Scientist: The site features a phenylalanine on a loop of the target, an archaeal PemK/MazF family toxin from a type II toxin-antitoxin system. The binder is a nanobody.

Target: MGVFKEGDIVIGKVSFADSHIFKIRPTLIIVERFTSNDFVVLYITKTSYSDEYSIPIYANDIETGHIKYIPSYVRVNKPHILPRNKLYNKVAELKEEKMKQITEVWEKYRE

Starting nanobody: EVQLVESGGGLVQPGGSLRLSCAASGFTIRYSNMAWFRQAPGKEREFVAESYKGIPTTYGASVVGRFTMSRDDSKNTVYLQMNSLRAEDTAVYYCAAKVRTPSGTIITYWGQGTLVTVSS

The predicted pose of the binder on its target:
């Protein structure tokens, strides 16, 4: 049983706000929890929004693995909690430098 | 140097209340997952609560509804308000933090603990 860590890109079952609709899409693990079997993730999309909340992921940002669309975009203003059973397979791992960029932007916008 | 210093423990009667504090230094709690754990004599360390800014606080089943964890980022301190205390709440209470190092690695730090004794 693999353990997901910060920086892992994991396929997850994500839901849209205020609806029963869900999609299977890549998510970025961003917060390590103490004892729960849940994870805090940011959704990854292939669409760039015209706002300051999208951070592109390019091929050079990936340490291991790959993602289907390059670039893809991390949405830093919408964190989600997903239980372990809504997370499926790890497909990639971001480089530490890119993770630092993402987490600094995420933390800035949560202030 | 990262440090976590718990305070506020003591002797209290059943049904009473205590407020524990955990003062952090060497990092800012604003960006850290913070937690309380406890350990009674002869038992394994038990999860009490964890808090990350912007994410709902979670509680251990044995304390939910009686304990409330809070944060004061301006004082770099987390708190545990303990109400309706019972004898089984007697334990050493530990503050814990998951702190991101400059290299990006997450390290877990623990405080020294503060003793809470609930007895008549």
């Amino acid at each position: 049983m693999g353990v997901f860590k910060e920086g892992d890109i994991v396929i997850g079952k994500v839901s849209f706000a205020d609806s029963h609709i869900f999609k299977i899409r890549p998510t970025l693990i961003i917060v390590e929890r103490f004892t729960s079997n849940d994870f805090v993730v940011l959704y990854i999309t292939k669409t760039s929004y015209s706002d300051e909340y999208s951070i592109p992921i390019y091929a050079n940002d990936i340490e291991t693995g790959h993602i289907k669309y390059i670039p893809s975009y991390v949405r830093v203003n919408k964190p989600h909690i997903l239980p372990r059973n809504k997370l499926y397979n790890k497909v990639a791992e971001l480089k530490e430098e890119k993770m630092k960029q993402i987490t600094e932007v995420w933390e800035k916008y949560r202030e | 140097e990262v440090q976590l210093v718990e305070s506020g423990g003591g002797l209290v009667q059943p049904g009473g209340s205590l407020r524990l504090s955990c003062a952090a230094s060497g990092f800012t709690i604003r960006y850290s997952n913070m937690a309380w754990f406890r350990q009674a004599p002869g038992k394994e360390r038990e999860f009490v609560a964890e808090s990350y800014k912007g994410i709902p606080t979670t509680y251990g089943a044995s304390v939910v509804g009686r304990f409330t964890m809070s944060r004061d980022d301006s004082k770099n301190t987390v708190y545990l308000q303990m109400n309706s205390l019972r004898a089984e709440d007697t334990a050493v209470y530990y503050c814990a933090a998951k702190v991101r190092t400059p290299s990006g690695t997450i390290i877990t730090y623990w405080g020294q603990g503060t003793l809470v004794t609930v007895s008549s």

What surrounds that ring?

Colleague: Target Phe34 lies against binder Asn33, Ala35, Phe37, Glu50, Ala96, Lys98 and Thr108, numbering sequentially along each chain, not by an antibody scheme. All structures and binding changes here are computed, and none is confirmed by measurement.

Scientist: In CDR1, Asn33 also hydrogen-bonds to the backbone of target Glu32. What does Asn33→Leu do?

Colleague: It is predicted to bind better, and becomes the reference. Leucine rests against target Arg33 and Phe34. Nonpolar contact beside the ring probably outweighs the lost hydrogen bond, even though binder Lys98 also loses its salt bridge to target Glu32.

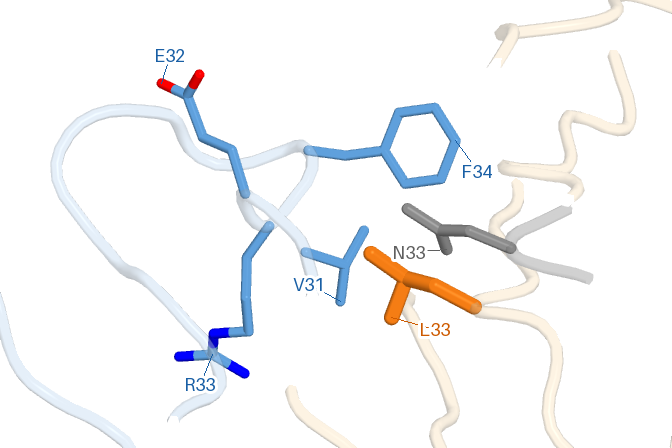
Asn33→Leu beside target Val31, Glu32, Arg33 and Phe34, with the old side chain gray, the new one orange and target residues blue. The close-ups each come from a single predicted structure, whose polar contacts are dashed; a bond that most other predictions lack is treated as absent in the text.

Scientist: Lys53, in CDR2, only grazes target Arg110. And Lys53→Arg?

Colleague: It ranks about level, so lysine stays. Arginine meets target Glu107 and hydrogen-bonds to its backbone, but binder Tyr31 and Arg100 lose contacts, perhaps offsetting the gain.

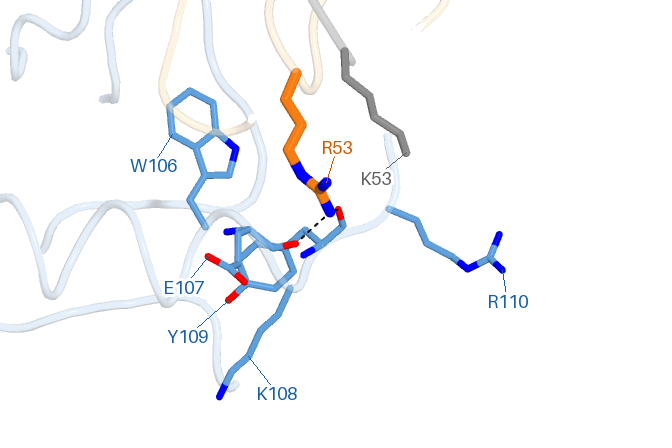
Lys53→Arg with target residues Trp106 through Arg110.

Scientist: Ala96, at the base of CDR3, touches target Phe34. How does Ala96→Pro fare?

Colleague: It is predicted to be tolerated, and the reference stands. Proline touches the same ring, so either compact side chain seems to fit.

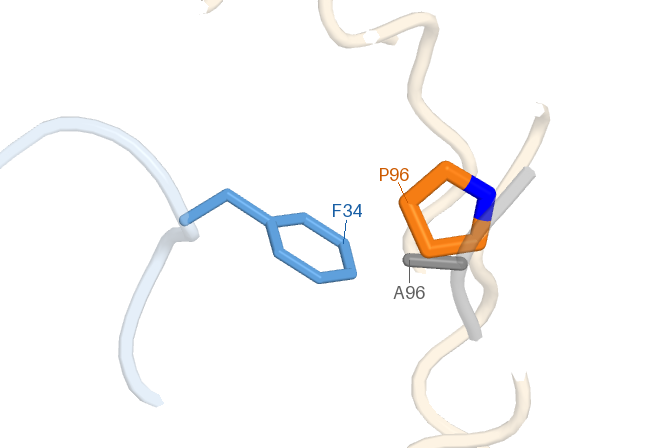
Ala96→Pro next to target Phe34.

Scientist: Thr108 in CDR3 also borders that ring. What about Thr108→Asp?

Colleague: The prediction hardly moves, and threonine stays. Aspartate still meets target Phe34 but finds no salt bridge, so its charge apparently adds little.

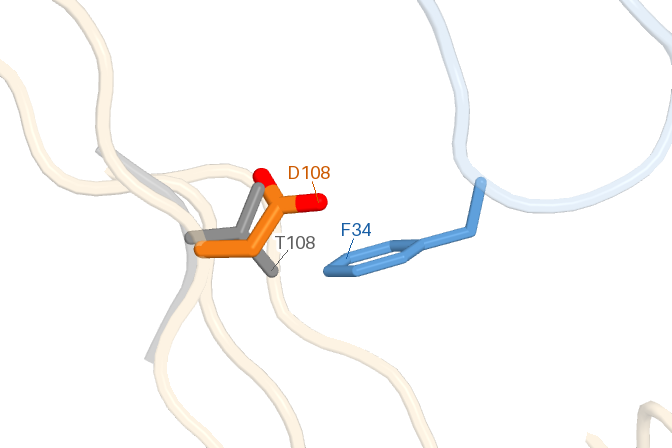
Thr108→Asp next to target Phe34.

Scientist: Ser103 in CDR3 just brushes Glu96, on a target helix. Does Ser103→Ile change anything?

Colleague: It comes out even and is not kept. Isoleucine makes equally faint contact, suggesting that the larger side chain has little surface to cover.

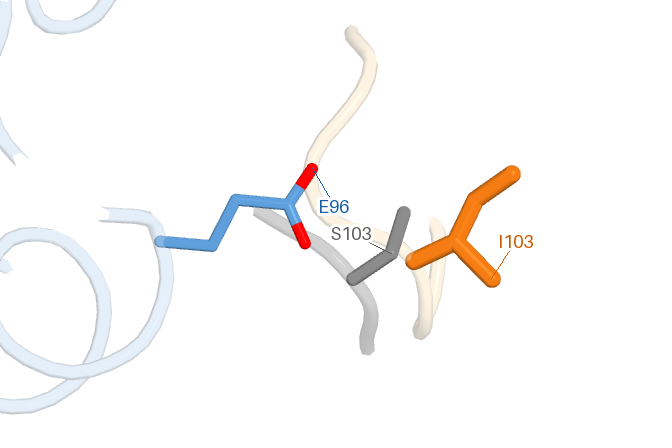
Ser103→Ile near target Glu96.

Scientist: Lys98 in CDR3 lies along target Val31 and Phe34 and hydrogen-bonds to the backbone of Glu32. What happens with Lys98→Phe?

Colleague: It is predicted to bind far worse. No reliable bound arrangement emerges, so its contacts are unknown. A rigid ring plausibly fits badly where a flexible chain runs, and it cannot donate that hydrogen bond.

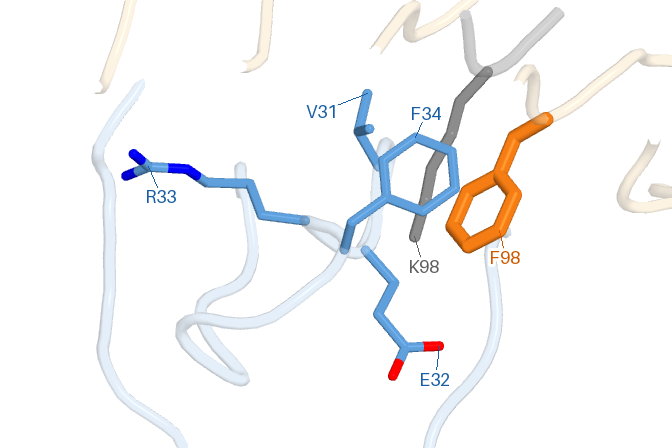
Lys98→Phe with target Val31, Glu32, Arg33 and Phe34.

Scientist: And Lys98→Glu, replacing the same contacts?

Colleague: That ranks lower. Glutamate keeps target Phe34 but loses Val31 and the backbone bond. A carboxylate cannot donate to a carbonyl, and nearby target Glu32 may repel it.

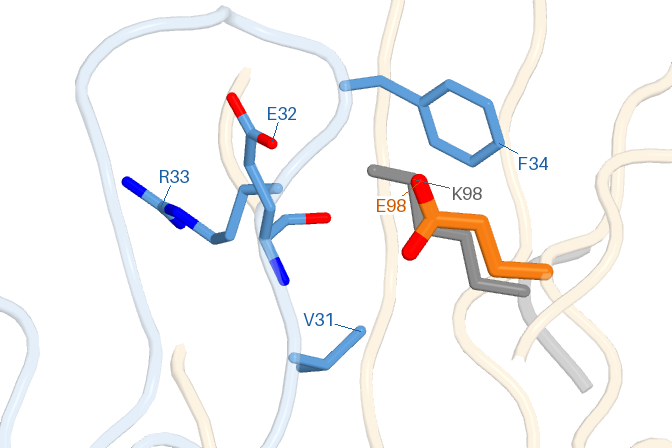
Lys98→Glu with target Val31, Glu32, Arg33 and Phe34.

Scientist: Thr58 in CDR2 hydrogen-bonds to target Arg33. What comes of Thr58→Ile?

Colleague: The modelled interface is about as good, and the reference is unchanged. Isoleucine leans against the arginine instead, so nonpolar contact seems able to stand in for that bond.

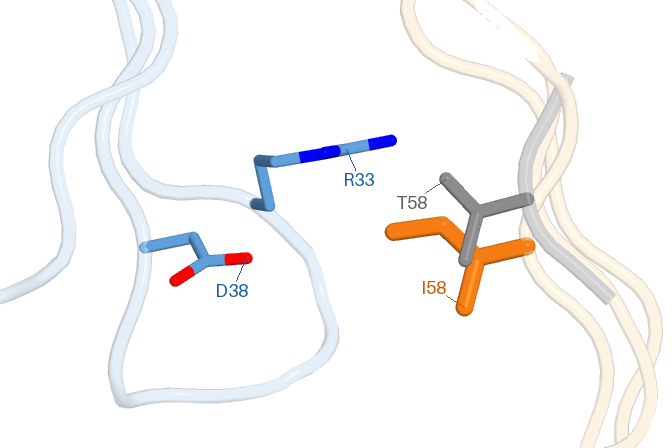
Thr58→Ile near target Arg33 and Asp38.

Scientist: Glu50 in CDR2 forms a salt bridge with target Arg33, hydrogen-bonds to the Phe34 backbone and touches Thr35. How about Glu50→Ser?

Colleague: It comes out behind in the prediction. Serine scarcely reaches target Arg33, and both polar links disappear. It probably lacks the length and charge to hold this loop.

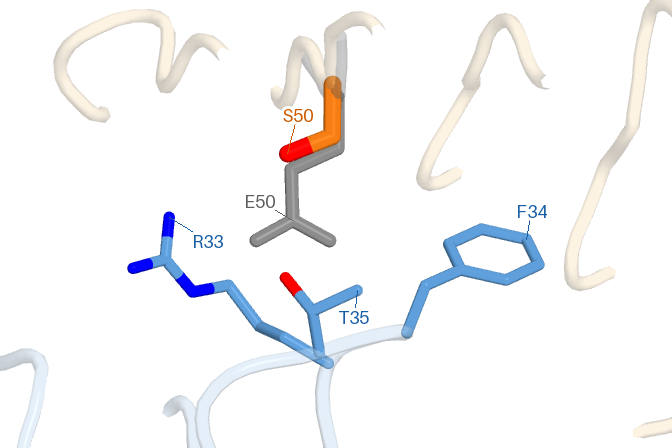
Glu50→Ser with target Arg33, Phe34 and Thr35.

Scientist: Arg100 in CDR3 hydrogen-bonds to the backbone of target Ile30 and rests against Thr103. What does Arg100→Ile give?

Colleague: The modelled interface deteriorates. Isoleucine keeps only target Thr103. The backbone bond also vanishes in mutants that rank level, so the cost may lie more broadly in losing a long, positive side chain near target Glu6.

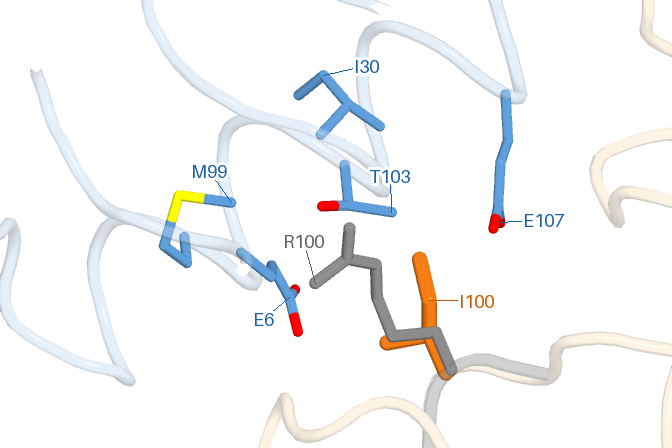
Arg100→Ile with target Glu6, Ile30, Met99, Thr103 and Glu107.

Scientist: Back at binder Ser103, with its faint touch on target Glu96, what of Ser103→Gly?

Colleague: It ranks much the same, and serine stays. Glycine also remains at the fringe of target Glu96. With isoleucine equally neutral, this side chain seems to matter little.

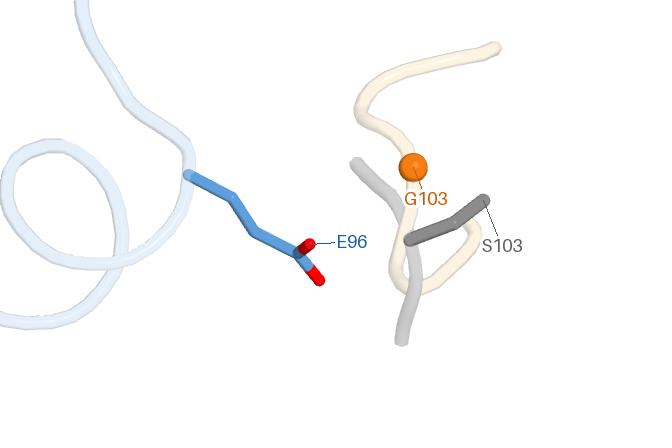
Ser103→Gly near target Glu96, with the old binder laid onto the new pose.

Scientist: Lys98→Thr replaces the lysine that spans target Val31, Glu32 and Phe34. Where does it land?

Colleague: It is predicted to be damaging. Threonine holds only target Phe34. Since an uncharged residue also falls behind, the position likely needs lysine's reach and hydrogen-bond donor, beyond simply avoiding negative charge.

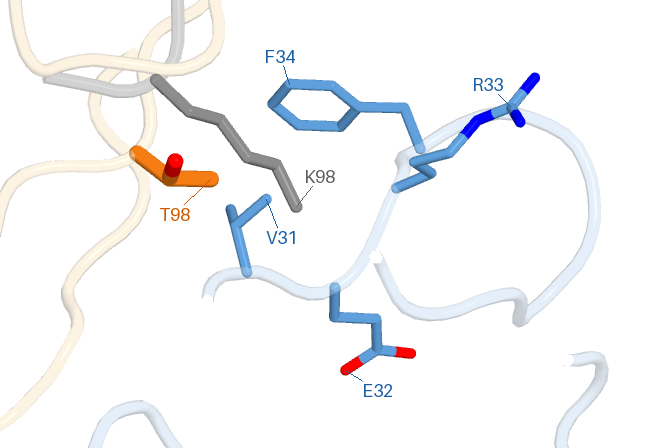
Lys98→Thr with target Val31, Glu32, Arg33 and Phe34.

Scientist: Binder Leu33 sits against target Arg33 and Phe34. What about Leu33→Trp?

Colleague: It ranks lower, so leucine stays. Tryptophan extends to target Val31 and Val40, while binder Tyr52 loses Val40. The bulky ring may displace its neighbor, which would make a medium-sized hydrophobic residue the better fit.

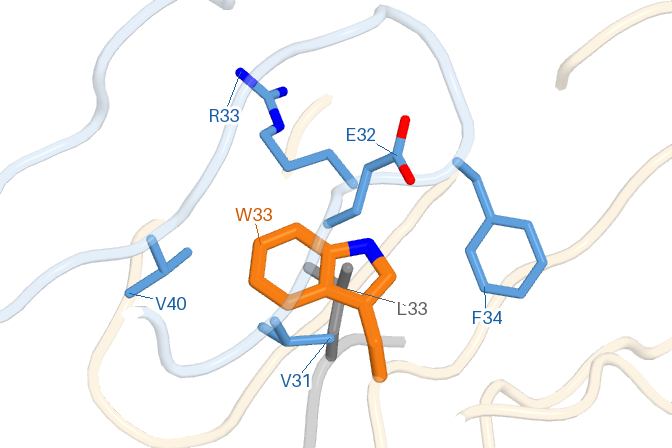
Leu33→Trp with target Val31, Glu32, Arg33, Phe34 and Val40.

Scientist: Tyr31 in CDR1 contacts target Glu107 and Arg110, around the end of a helix. How does Tyr31→Ile do?

Colleague: It comes out ahead in the prediction and joins Leu33 in the reference. Isoleucine lies against target Trp106 and Glu107, and binder Arg30 now hydrogen-bonds to the backbones of target Glu107 and Tyr109. Removing the ring may let CDR1 settle closer, although CDR3 gives up some contacts.

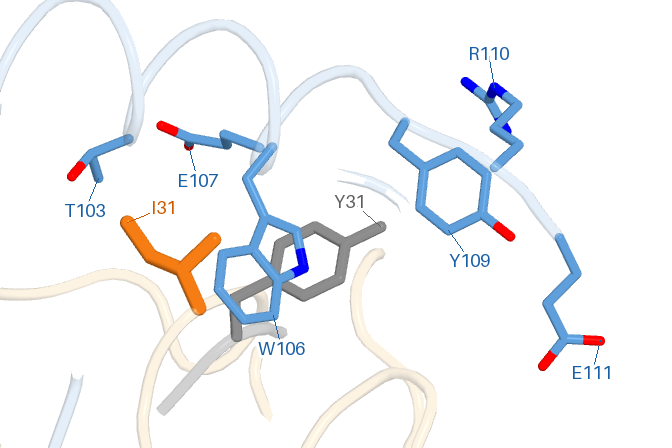
Tyr31→Ile with target Thr103, Trp106, Glu107, Tyr109, Arg110 and Glu111.

Scientist: Binder Glu50 still has its salt bridge to target Arg33 and its bond to the Phe34 backbone. And Glu50→Asn?

Colleague: It is predicted to bind worse. Asparagine touches target Arg33 and hydrogen-bonds to Ser36, but loses both original links. As with serine, a shorter, neutral side chain seems a poor substitute.

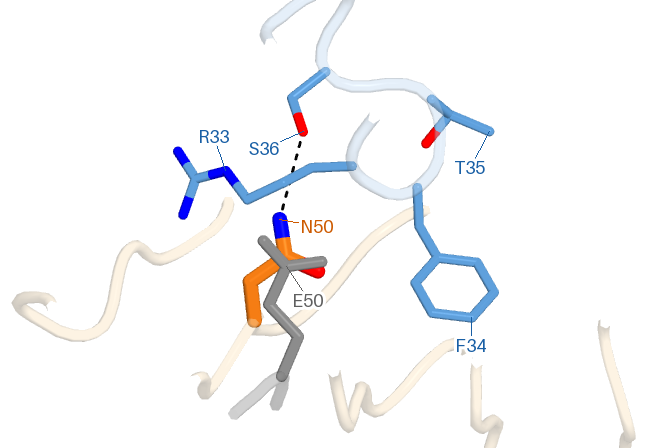
Glu50→Asn with target Arg33, Phe34, Thr35 and Ser36.

Scientist: Binder Ile31 lies against target Trp106 and Glu107. What follows from Ile31→Gly?

Colleague: The two rank about equally, and isoleucine is retained. Glycine makes no lasting contact with the target, which suggests that the earlier gain owes more to removing tyrosine than to isoleucine's own contacts.

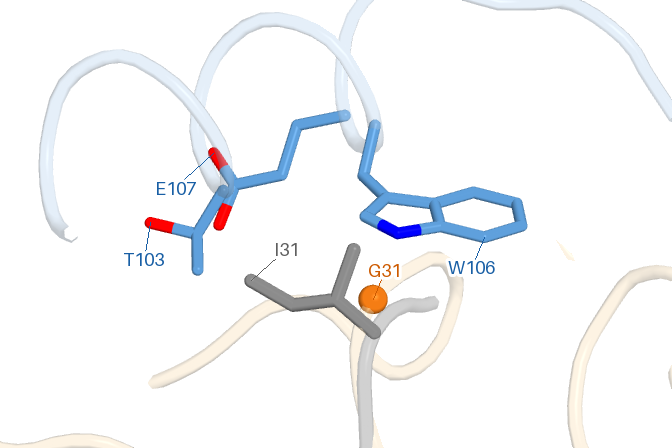
Ile31→Gly near target Thr103, Trp106 and Glu107.

Scientist: Glu50→Arg changes the residue paired with target Arg33 and the Phe34 backbone. What is the outcome?

Colleague: It ranks far lower, and the complex is too uncertain to read contacts from. A bulky positive side chain facing target Arg33 would presumably turn attraction into repulsion.

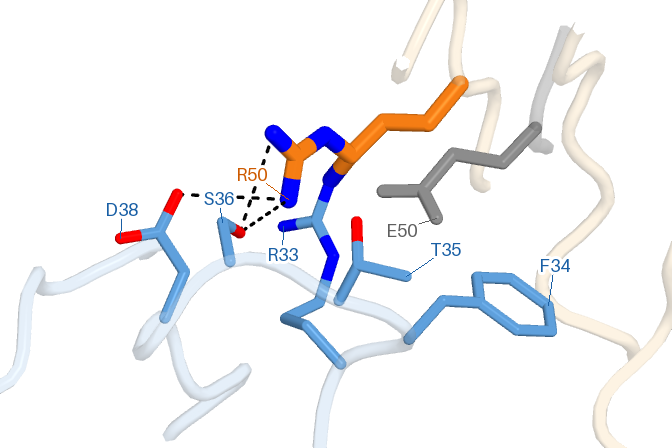
Glu50→Arg with target Arg33, Phe34, Thr35, Ser36 and Asp38.

Scientist: In the current reference, binder Lys53 touches target Trp106 and Tyr109 and hydrogen-bonds to the Tyr109 backbone. What does Lys53→Arg do here?

Colleague: It is predicted to bind far better, and becomes the reference. Arginine lies against target Trp106 and hydrogen-bonds to the backbones of both Trp106 and Tyr109, despite the like charge of target Arg110 nearby. Its guanidinium group can donate to several carbonyls at once, which suits a helix end. The same mutation is neutral alongside binder Tyr31, so replacing that tyrosine probably opens up this arrangement.

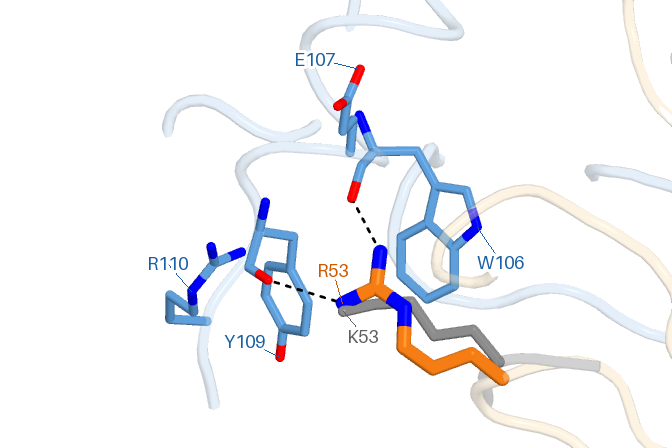
Lys53→Arg with target Trp106, Glu107, Tyr109 and Arg110.

Scientist: Next door in CDR2, Gly54 skims target Pro79. What about Gly54→Phe?

Colleague: The modelled interface deteriorates sharply. Phenylalanine reaches target Asn77, Pro79, Tyr109 and Glu111, but binder Tyr52 loses its hydrogen bond to target Trp106, and binder Arg53 loses its packing against that residue. The ring may wedge CDR2 out of place, or the loop may need glycine's backbone freedom.

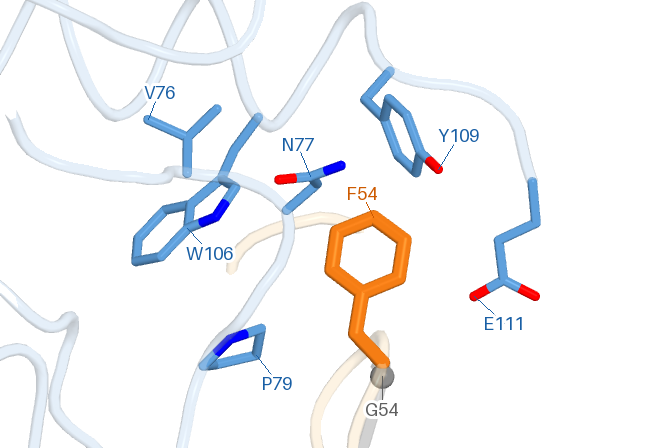
Gly54→Phe with target Val76, Asn77, Pro79, Trp106, Tyr109 and Glu111.

Scientist: Which design ranks highest overall?

Colleague: The one carrying Tyr31→Ile/Asn33→Leu/Lys53→Arg. It is predicted to bind far better than the starting nanobody, with a confidently modelled interface.

Final nanobody: EVQLVESGGGLVQPGGSLRLSCAASGFTIRISLMAWFRQAPGKEREFVAESYRGIPTTYGASVVGRFTMSRDDSKNTVYLQMNSLRAEDTAVYYCAAKVRTPSGTIITYWGQGTLVTVSS

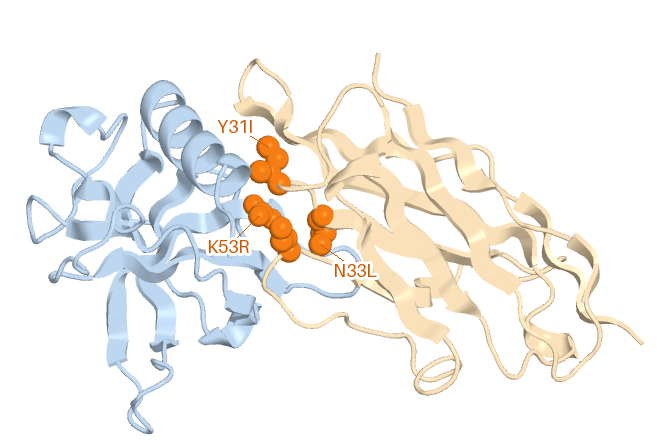
The final complex, with the target pale blue, the binder pale orange and side chains that differ from the start as orange spheres.

Scientist: So what does this target want from a binder?

Colleague: The predictions favor a close grip on two regions. Around target Arg33 and Phe34, they favor a medium-sized hydrophobic residue at binder position 33, glutamate at 50 for the salt bridge and backbone bond, and lysine at 98 to reach the backbone of target Glu32. Arginine is preferred to isoleucine at binder position 100, where it pairs with target Glu6 in the final model.

At the helix end around target Trp106, they favor arginine at binder position 53 to bond with the backbone, together with a smaller residue than tyrosine at 31 and glycine at 54. Binder positions 58, 96, 103 and 108 tolerate the substitutions tried, without gain. The predictions disfavor shortening or reversing the charged side chains at binder positions 50 and 98, and placing large rings at 33, 54 or 98, even where a ring touches more of the target.